A minibinder against the bacterial sigma factor SigM

A tryptophan on a helix of RNA polymerase sigma factor SigM was the most distinctive residue of the site, lying among leucines, other aromatic rings and a border of arginines and lysines. All structures and outcomes described here were computed predictions, and none was tested by experiment.

Target sequence: MTNEELQIKLAALSNGDKTAFEEIYKHLNKPMYTIILRITQDKALSEDILQEVFIKLYKSPPKPPIRKPRAYIFQIVRNLAIDSVRKRPQFADLKSIEDIVYLPTDDFSQKMDIDHAMKTLPLQECQIVSLRINGQLKFREIAGMMDIPLGTVLWKYQKAVGRLRSILSGGAI

Starting binder sequence: QSSSSSSSSAIKELKEIFKHFRDFLKSHGSSFDSADDEDDDDELDKFIDPLLRKLQENPAFQSMSDEEQMSFFADLAQ

Structure prediction before any mutation:
């Protein structure tokens, strides 16, 4: 679904067109769920958050014109997922959740699948990669969404992708 | 050393990548306050993906420390 098609569907949604809602769900539910799950690492919570995203889009659709429709949607996705992690008791004392690593390891001698490899990244880097690859967002959109400089987004992205490439090739480099 | 000859070629390419990216940002960055320019965002995005690919494959960039790589991208933002 192109940005132009998505812009049209979001405008139709604001006019009460249910077929627009179904089209958005059909094309975006998988990348949304993937990003939510990578942030939360909790399948049941991720399903609830995905539902909350679509409830929010249905009840409070954006007013046209919508210049950056994918960025608008994935900002809602990220905000809800990050808020859910911040509310967890085990993370209440952290200065920032952006440095959480769900699978801390230095041993990349064994090949991992993509889901395990993503868990080895700090949460900030995991978000940047997921928003770029699964969200298909531009780097400037990610920088604005996460309120970090574009240079930092680019540096963290290239670093994270390099690490993932090494892990997924089984350390065979 | 034959590795220094390869390093010289990689350093030259790295400098060309930096210059190209910075020249692009300079020519489009002066309209940065105008948030309505969709074409500038598309042009930047078109340049970034190929440049990041070239950086990841460049041995001189690969040999940089984290601090050196971060400074590389910070200098692009100036």
């Amino acid at each position: 679904m192109t940005n132009e098609e998505l812009q049209i569907k979001l405008a139709a949604l604001s006019n009460g067109d249910k077929t627009a809602f179904e089209e958005i769900y059909k094309h975006l539910n998988k990348p949304m769920y993937t990003i939510i799950l990578r942030i939360t690492q909790d399948k049941a919570l991720s399903e609830d958050i995905l539902q909350e995203v679509f409830i929010k889009l249905y009840k409070s659709p954006p007013k046209p014109p919508i210049r950056k429709p994918r960025a608008y949607i994935f900002q809602i996705v990220r905000n809800l997922a990050i808020d859910s992690v911040r509310k967890r008791p085990q993370f209440a004392d952290l200065k920032s959740i952006e440095d959480i690593v769900y699978l801390p390891t230095d041993d990349f001698s064994q090949k991992m699948d993509i889901d395990h490899a993503m868990k080895t990244l700090p949460l900030q880097e995991c978000q940047i990669v997921s928003l770029r690859i699964n969200g298909q967002l531009k780097f400037r959109e990610i920088a604005g969404m996460m309120d970090i400089p574009l240079g930092t987004v680019l540096w963290k992205y290239q670093k994270a992708v390099g690490r993932l490439r090494s892990i997924l090739s089984g350390g065979a480099i | 050393q034959s590795s220094s000859s390869s390093s010289s070629s990689a350093i030259k390419e790295l400098k060309e990548i930096f210059k190209h990216f910075r020249d692009f940002l300079k020519s489009h960055g002066s309209s940065f306050d105008s948030a309505d320019d969709e074409d500038d965002d598309d042009e930047l995005d078109k340049f970034i993906d190929p440049l990041l690919r070239k950086l990841q494959e460049n041995p001189a960039f690969q040999s940089m420390s984290d601090e050196e790589q971060m400074s590389f991208f910070a200098d692009l933002a100036q």

The binder had 78 residues, so higher numbers always denote the target, and lower numbers denote the binder unless marked otherwise. Each candidate was built from and compared with the reference, the best design up to that point, which was initially the starting binder.

(1) The first candidate had isoleucine in place of Leu52, which packed from helix 2 against the target's Phe139 and Tyr157, and glutamate in place of Phe61, which lay on Gln158 from helix 3. Predicted binding dropped sharply, and no reliable complex emerged. Branching near the backbone may have fitted the aromatic pair poorly, or the loss of the ring may have loosened the binder.

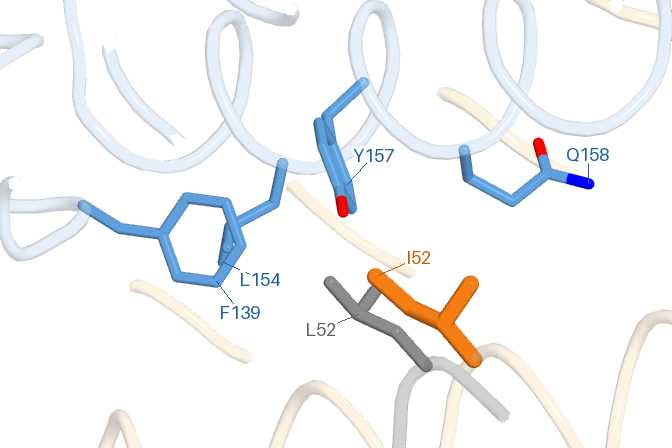
Isoleucine in place of Leu52 near Phe139, Leu154, Tyr157 and Gln158, with the old side chain gray, the new one orange and the target's residues blue. These views use one predicted model apiece and draw its polar contacts as dashes; some don't hold up in repeat predictions, and the text doesn't count them.

(2) Arginine in place of Gln56 accompanied leucine in place of Gln69. Gln56, in helix 2, had hydrogen-bonded to Arg165 and the backbone of Gln158; Gln69, in helix 4, had lain on Trp155 and hydrogen-bonded to Gln158. In silico, affinity declined steeply, and the binder could not be placed with certainty. Arginine might have been repelled by Arg165, while leucine could form no side-chain hydrogen bond.

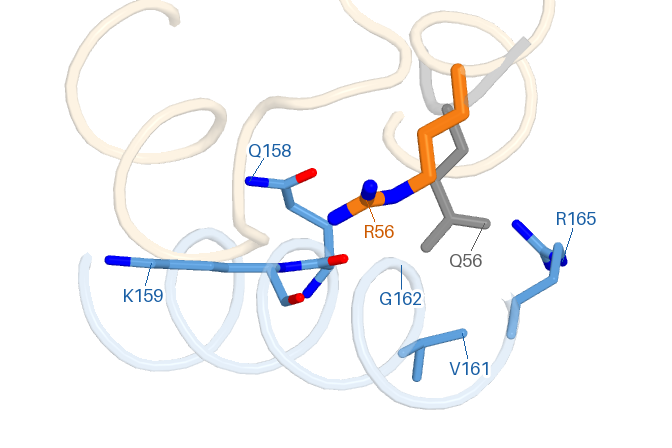
Arginine in place of Gln56 near Gln158, Lys159 and Arg165, with the candidate overlaid on the earlier pose.

(3) This candidate carried glycine in place of Gln56, the partner of Gln158 and Arg165, and lysine in place of Met70, which rested on Trp155 from helix 4. The pair greatly boosted predicted affinity and was carried forward as the reference. Gly56 only grazed Gln158, Lys70 stayed on Trp155, and Leu52 gained Leu154, although Phe73 left Gln158. Glycine may have let helix 2 settle differently, and lysine can lay its chain and positive charge against an aromatic ring, but the contributions were not separable.

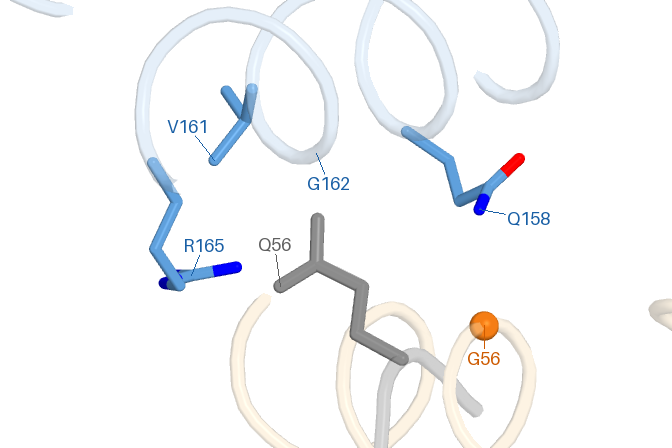
Glycine in place of Gln56 near Gln158, Val161, Gly162 and Arg165.

(4) Methionine in place of Asp41, which had touched Lys138 and formed a salt bridge with the target's Lys68, was combined with glutamine in place of Leu52, now seated among Phe139, Leu154, Tyr157 and Gln158. The changes seemed to hurt predicted binding badly. Met41 packed on Arg140, while Gln52 hydrogen-bonded to the Leu154 backbone but lost Phe139. These contacts probably did not repay the forfeited salt bridge and nonpolar packing.

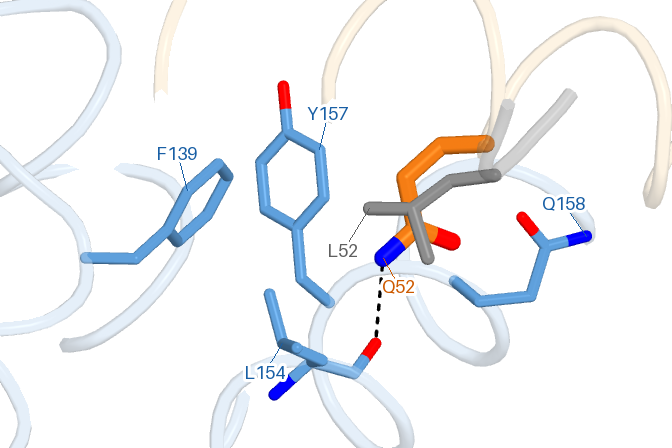
Glutamine in place of Leu52 near Phe139, Leu154, Tyr157 and Gln158.

(5) Glutamine in place of Leu52, the occupant of the Phe139 and Tyr157 patch, was next paired with phenylalanine in place of Leu44, a helix 2 residue without lasting target contact in the reference. The candidate showed much reduced binding in the model. Phe44 reached Arg140 and Leu150, but Gln52 lost both aromatic partners despite hydrogen bonds to Leu154 and Gln158. The recurrence suggested that an amide was too polar here.

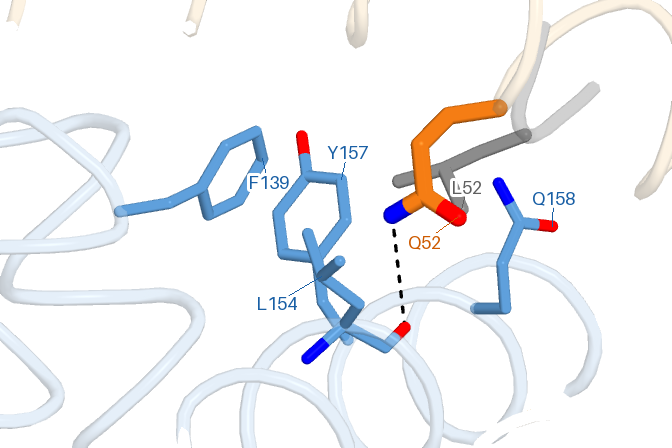
Glutamine in place of Leu52, in the Phe44 candidate, near Phe139, Leu154, Tyr157 and Gln158.

(6) Leucine in place of Phe32 altered a loop residue with no persistent target contact. Methionine in place of Asp66 altered a helix 4 residue that touched Trp155 and paired with Lys159. The computed verdict on binding was unfavorable. Leu32 remained unengaged, and Met66 kept Trp155 but could not form the salt bridge, a plausible source of the loss.

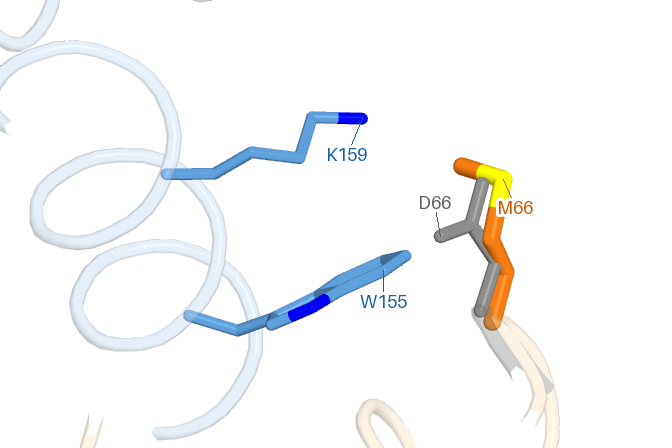
Methionine in place of Asp66 near Trp155 and Lys159.

(7) Helix 2 received alanine in place of Leu44, which had no regular partner, and leucine in place of Ile48, which packed on Phe139. Predicted binding stayed about level, and the reference was retained. Ala44 was likewise unengaged, and Leu48 still met Phe139. Either aliphatic isomer apparently served that ring, and position 44 seemed to need little bulk.

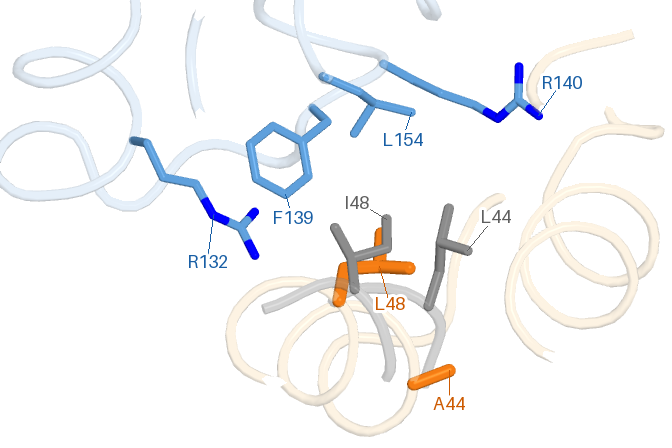
Leucine in place of Ile48 and alanine in place of Leu44 near Arg132, Phe139, Arg140 and Leu154.

(8) Asparagine in place of Asp33, a loop residue with no settled target contact, came with methionine in place of Gln69, which in the reference both packed on and hydrogen-bonded to Trp155. Computed affinity fell far below that of the reference. Asn33 brushed Arg140, Met69 kept the packing without the hydrogen bond, and Leu52 lost Leu154. The amide at position 69 may have helped align the binder, although the lost loop charge could also have mattered.

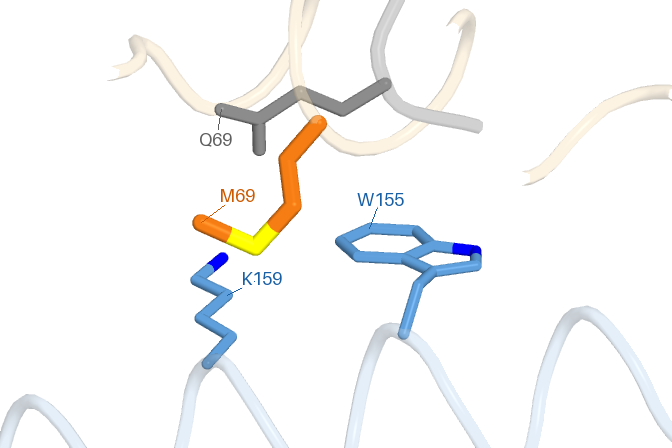
Methionine in place of Gln69 near Trp155 and Lys159.

(9) This candidate had tryptophan in place of the unengaged Leu44 and leucine in place of Gly56, which only skimmed Gln158. The replacements left predicted affinity essentially intact and were not adopted. Trp44 reached Phe139, Leu150 and Leu154, and Leu56 met Gln158, Val161 and Arg165. However, Leu52 lost Leu154 and Gln69 no longer packed on Trp155, so gains and losses may have cancelled. Position 56 evidently had room for more than glycine.

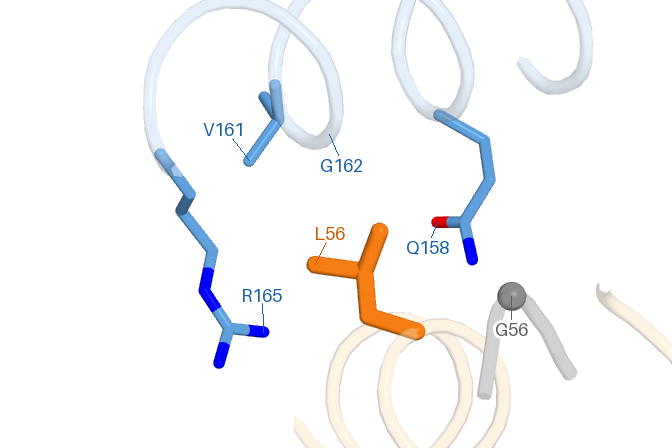
Leucine in place of Gly56 near Gln158, Val161, Gly162 and Arg165.

(10) Glutamate in place of Asp45, a helix 2 residue that paired with Arg132 and touched Lys138, was joined by arginine in place of Leu52, the contact for Phe139 and Tyr157. The changes appeared very harmful to modelled binding, leaving no dependable pose. A large cation probably suited the nonpolar patch poorly, and the longer acid may have contributed.

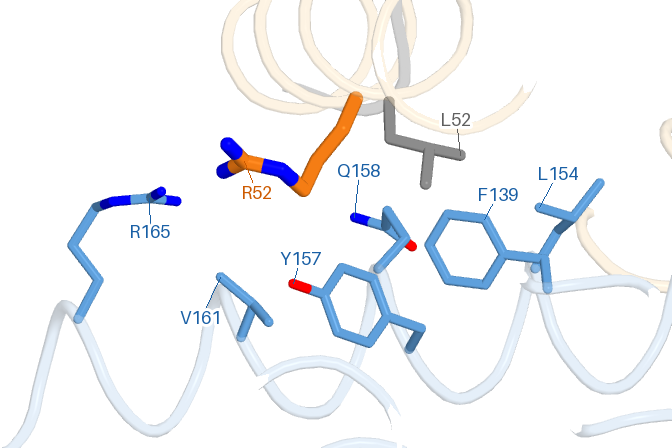
Arginine in place of Leu52 near Phe139, Leu154, Tyr157 and Arg165, with the candidate overlaid on the earlier pose.

(11) Phenylalanine in place of Leu44, which lacked a stable partner, was combined with lysine in place of Gln69, the hydrogen-bond partner of Trp155. The candidate showed greatly weakened predicted binding. Phe44 packed on Phe139 and Leu150, but Lys69 scarcely reached Trp155, and Leu52 lost Leu154. Since an even larger ring had been tolerated at position 44, the missing glutamine was the likelier cause.

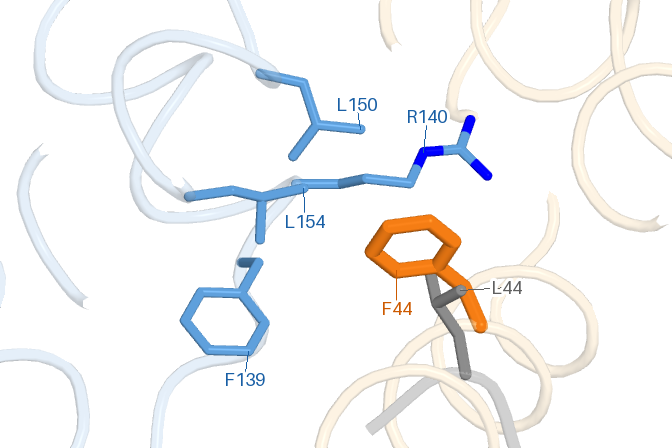
Phenylalanine in place of Leu44 near Phe139, Arg140, Leu150 and Leu154.

(12) The loop received tryptophan in place of Phe32 and glutamate in place of Asp33, neither of which had consistently touched the target in the reference. The predicted effect on binding was unfavorable. Trp32 packed on Arg140 and Leu150, while Glu33 found no regular partner. The contacts did not explain the decline.

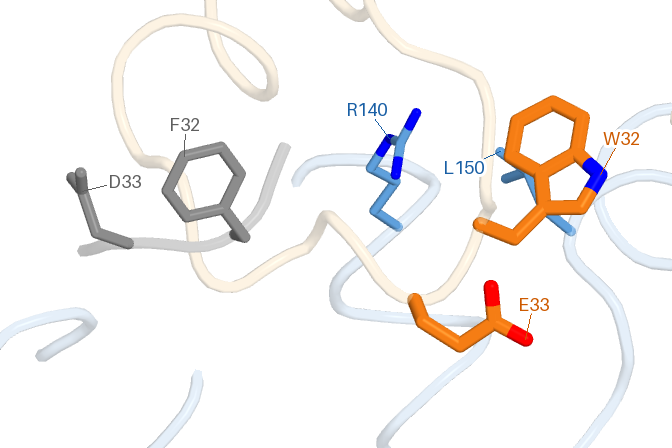
Tryptophan in place of Phe32 and glutamate in place of Asp33 near Arg140 and Leu150, with the old binder overlaid on the new pose.

(13) Glutamate in place of Asp45, the partner of Arg132, was paired with lysine in place of Arg53, which lay against the like-charged Arg165 from helix 2. Predicted binding dropped steeply, and no credible arrangement was found. Both charges were preserved, which pointed to geometry: glutamate may have overreached, or lysine may have lacked the flat group that lets arginines stack.

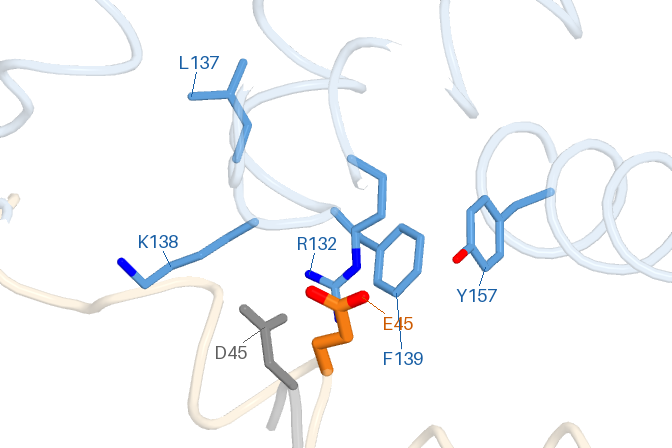
Glutamate in place of Asp45 near Arg132, Lys138 and Phe139, with the candidate overlaid on the earlier pose.

(14) Helix 4 received arginine in place of Asp66, which paired with Lys159, and leucine in place of Phe73, which covered Gly151, Leu154 and Trp155. In silico, affinity declined severely, and the pose was unresolved. Arginine would have confronted Lys159 with a like charge, and leucine may have underfilled the space that a glycine leaves on a helix surface.

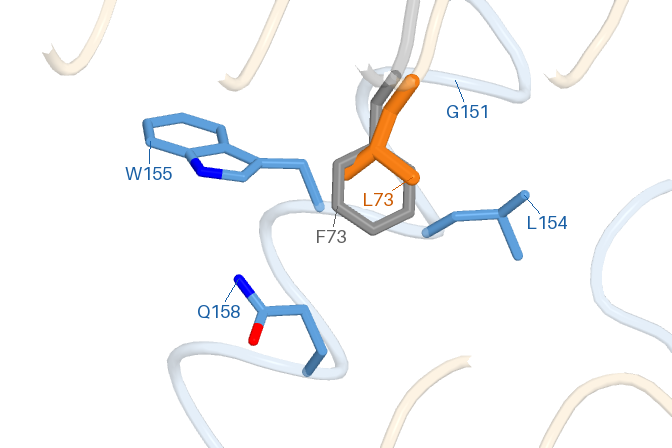
Leucine in place of Phe73 near Gly151, Leu154, Trp155 and Gln158.

(15) Isoleucine in place of Phe21, a helix 1 residue without sustained target contact in the reference, accompanied tyrosine in place of Phe73, the ring over Gly151, Leu154 and Trp155. The pair heavily compromised predicted affinity. Ile21 stayed unengaged and Tyr73 kept the same neighbors, but Leu52 lost Tyr157. The added hydroxyl may have been costly to bury, or Phe21 may have supported the binder's fold.

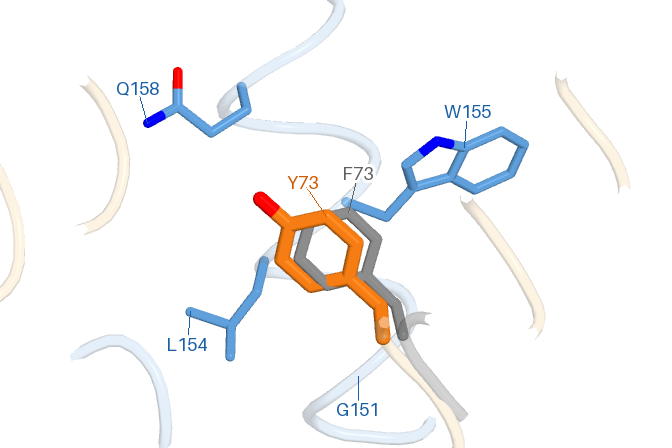
Tyrosine in place of Phe73 near Gly151, Leu154, Trp155 and Gln158.

(16) Lysine in place of Ile48 and valine in place of Leu52 altered the helix 2 residues that packed on Phe139. The changes seemed to do great harm to predicted binding, and no trustworthy complex resulted. Lysine would have brought charge to a nonpolar patch flanked by basic residues, and valine was probably too short to reproduce leucine's packing.

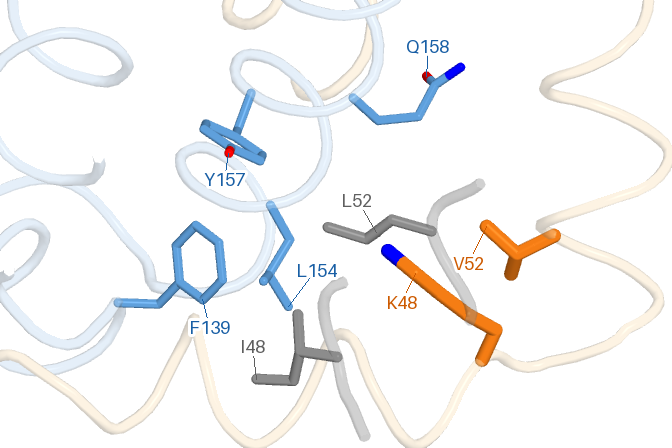
Valine in place of Leu52 and lysine in place of Ile48 near Phe139, Leu154 and Tyr157, with the candidate overlaid on the earlier pose.

(17) Glutamate in place of His28, a helix 1 residue with no steady partner, came with glutamine in place of Asp45, which paired with Arg132. The candidate showed reduced computed binding, and its pose shifted. Glu28 grazed Arg140, and Gln45 packed on Phe139. Asp41 took over Arg132, but the Asp42–Lys138 and Asp49–Arg132 salt bridges disappeared, as did the packing of Ile48 on Phe139. Asp45 thus appeared to hold helix 2 in register.

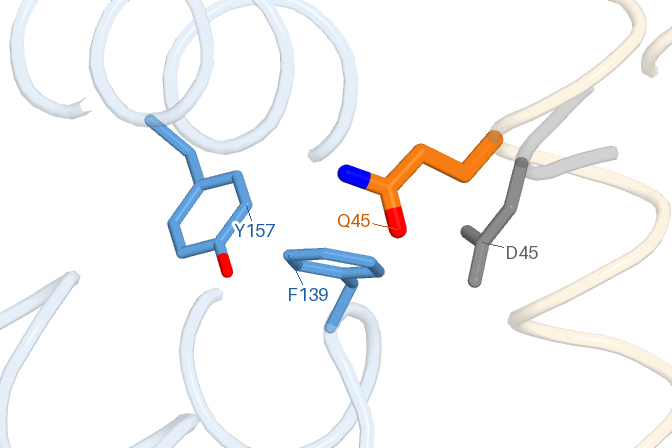
Glutamine in place of Asp45 near Phe139 and Tyr157, with the old binder overlaid on the new pose.

(18) Methionine in place of the unengaged His28 was combined with glutamate in place of Asp66, which touched Trp155 and paired with Lys159. The computed verdict on binding was favorable, and the candidate became the reference. Glu66 kept the salt bridge but left Trp155, and Met28 only brushed Arg140. Leu25 gained a backbone hydrogen bond to Arg140, and Glu38 packed on the target's Arg67. Either the longer acid or these peripheral contacts could have accounted for the gain.

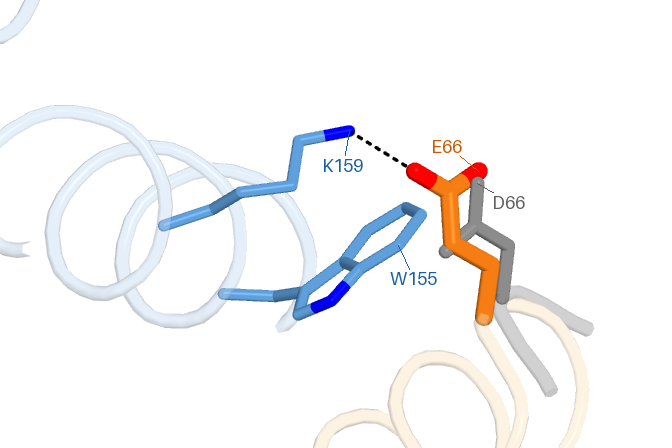
Glutamate in place of Asp66 near Trp155 and Lys159.

Candidate 18 was the best design overall. It carried Met28, Gly56, Glu66 and Lys70, had a confidently modelled interface, and was predicted to bind far better than the starting binder.

Final binder sequence: QSSSSSSSSAIKELKEIFKHFRDFLKSMGSSFDSADDEDDDDELDKFIDPLLRKLGENPAFQSMSEEEQKSFFADLAQ

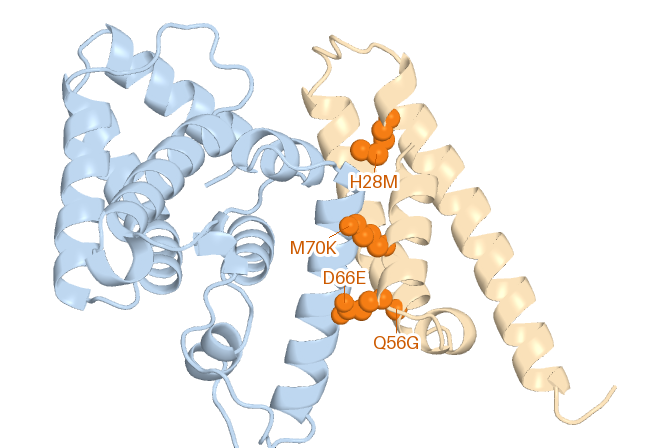
The whole final complex, with the target pale blue, the binder pale orange and the side chains that differ from the start as orange spheres.

Because replacements came in pairs, preferences at single positions remained inferences. The predictions favored a nonpolar center: leucine at binder position 52 among Phe139, Leu154, Tyr157 and Gln158, isoleucine or leucine at 48 against Phe139, and phenylalanine at 73 over Gly151, Leu154 and Trp155. Beside Trp155 they favored glutamine at 69 and lysine at 70, the latter introduced with glycine at 56. For the basic border they favored acids, specifically aspartate at 45 for Arg132, supported by Asp49 and by Asp42 on Lys138, and an acid at 66 for Lys159, with glutamate in the best design.

The predictions disfavored polar, charged or beta-branched residues at 52, lysine at 48, arginine at 56, loss of the acid at 66, and even conservative departures from Asp45 or Phe73. Extra bulk at 32, 44 or 56 added contacts without a predicted gain, so the models favored preserving the central packing and its surrounding salt bridges over enlarging the interface.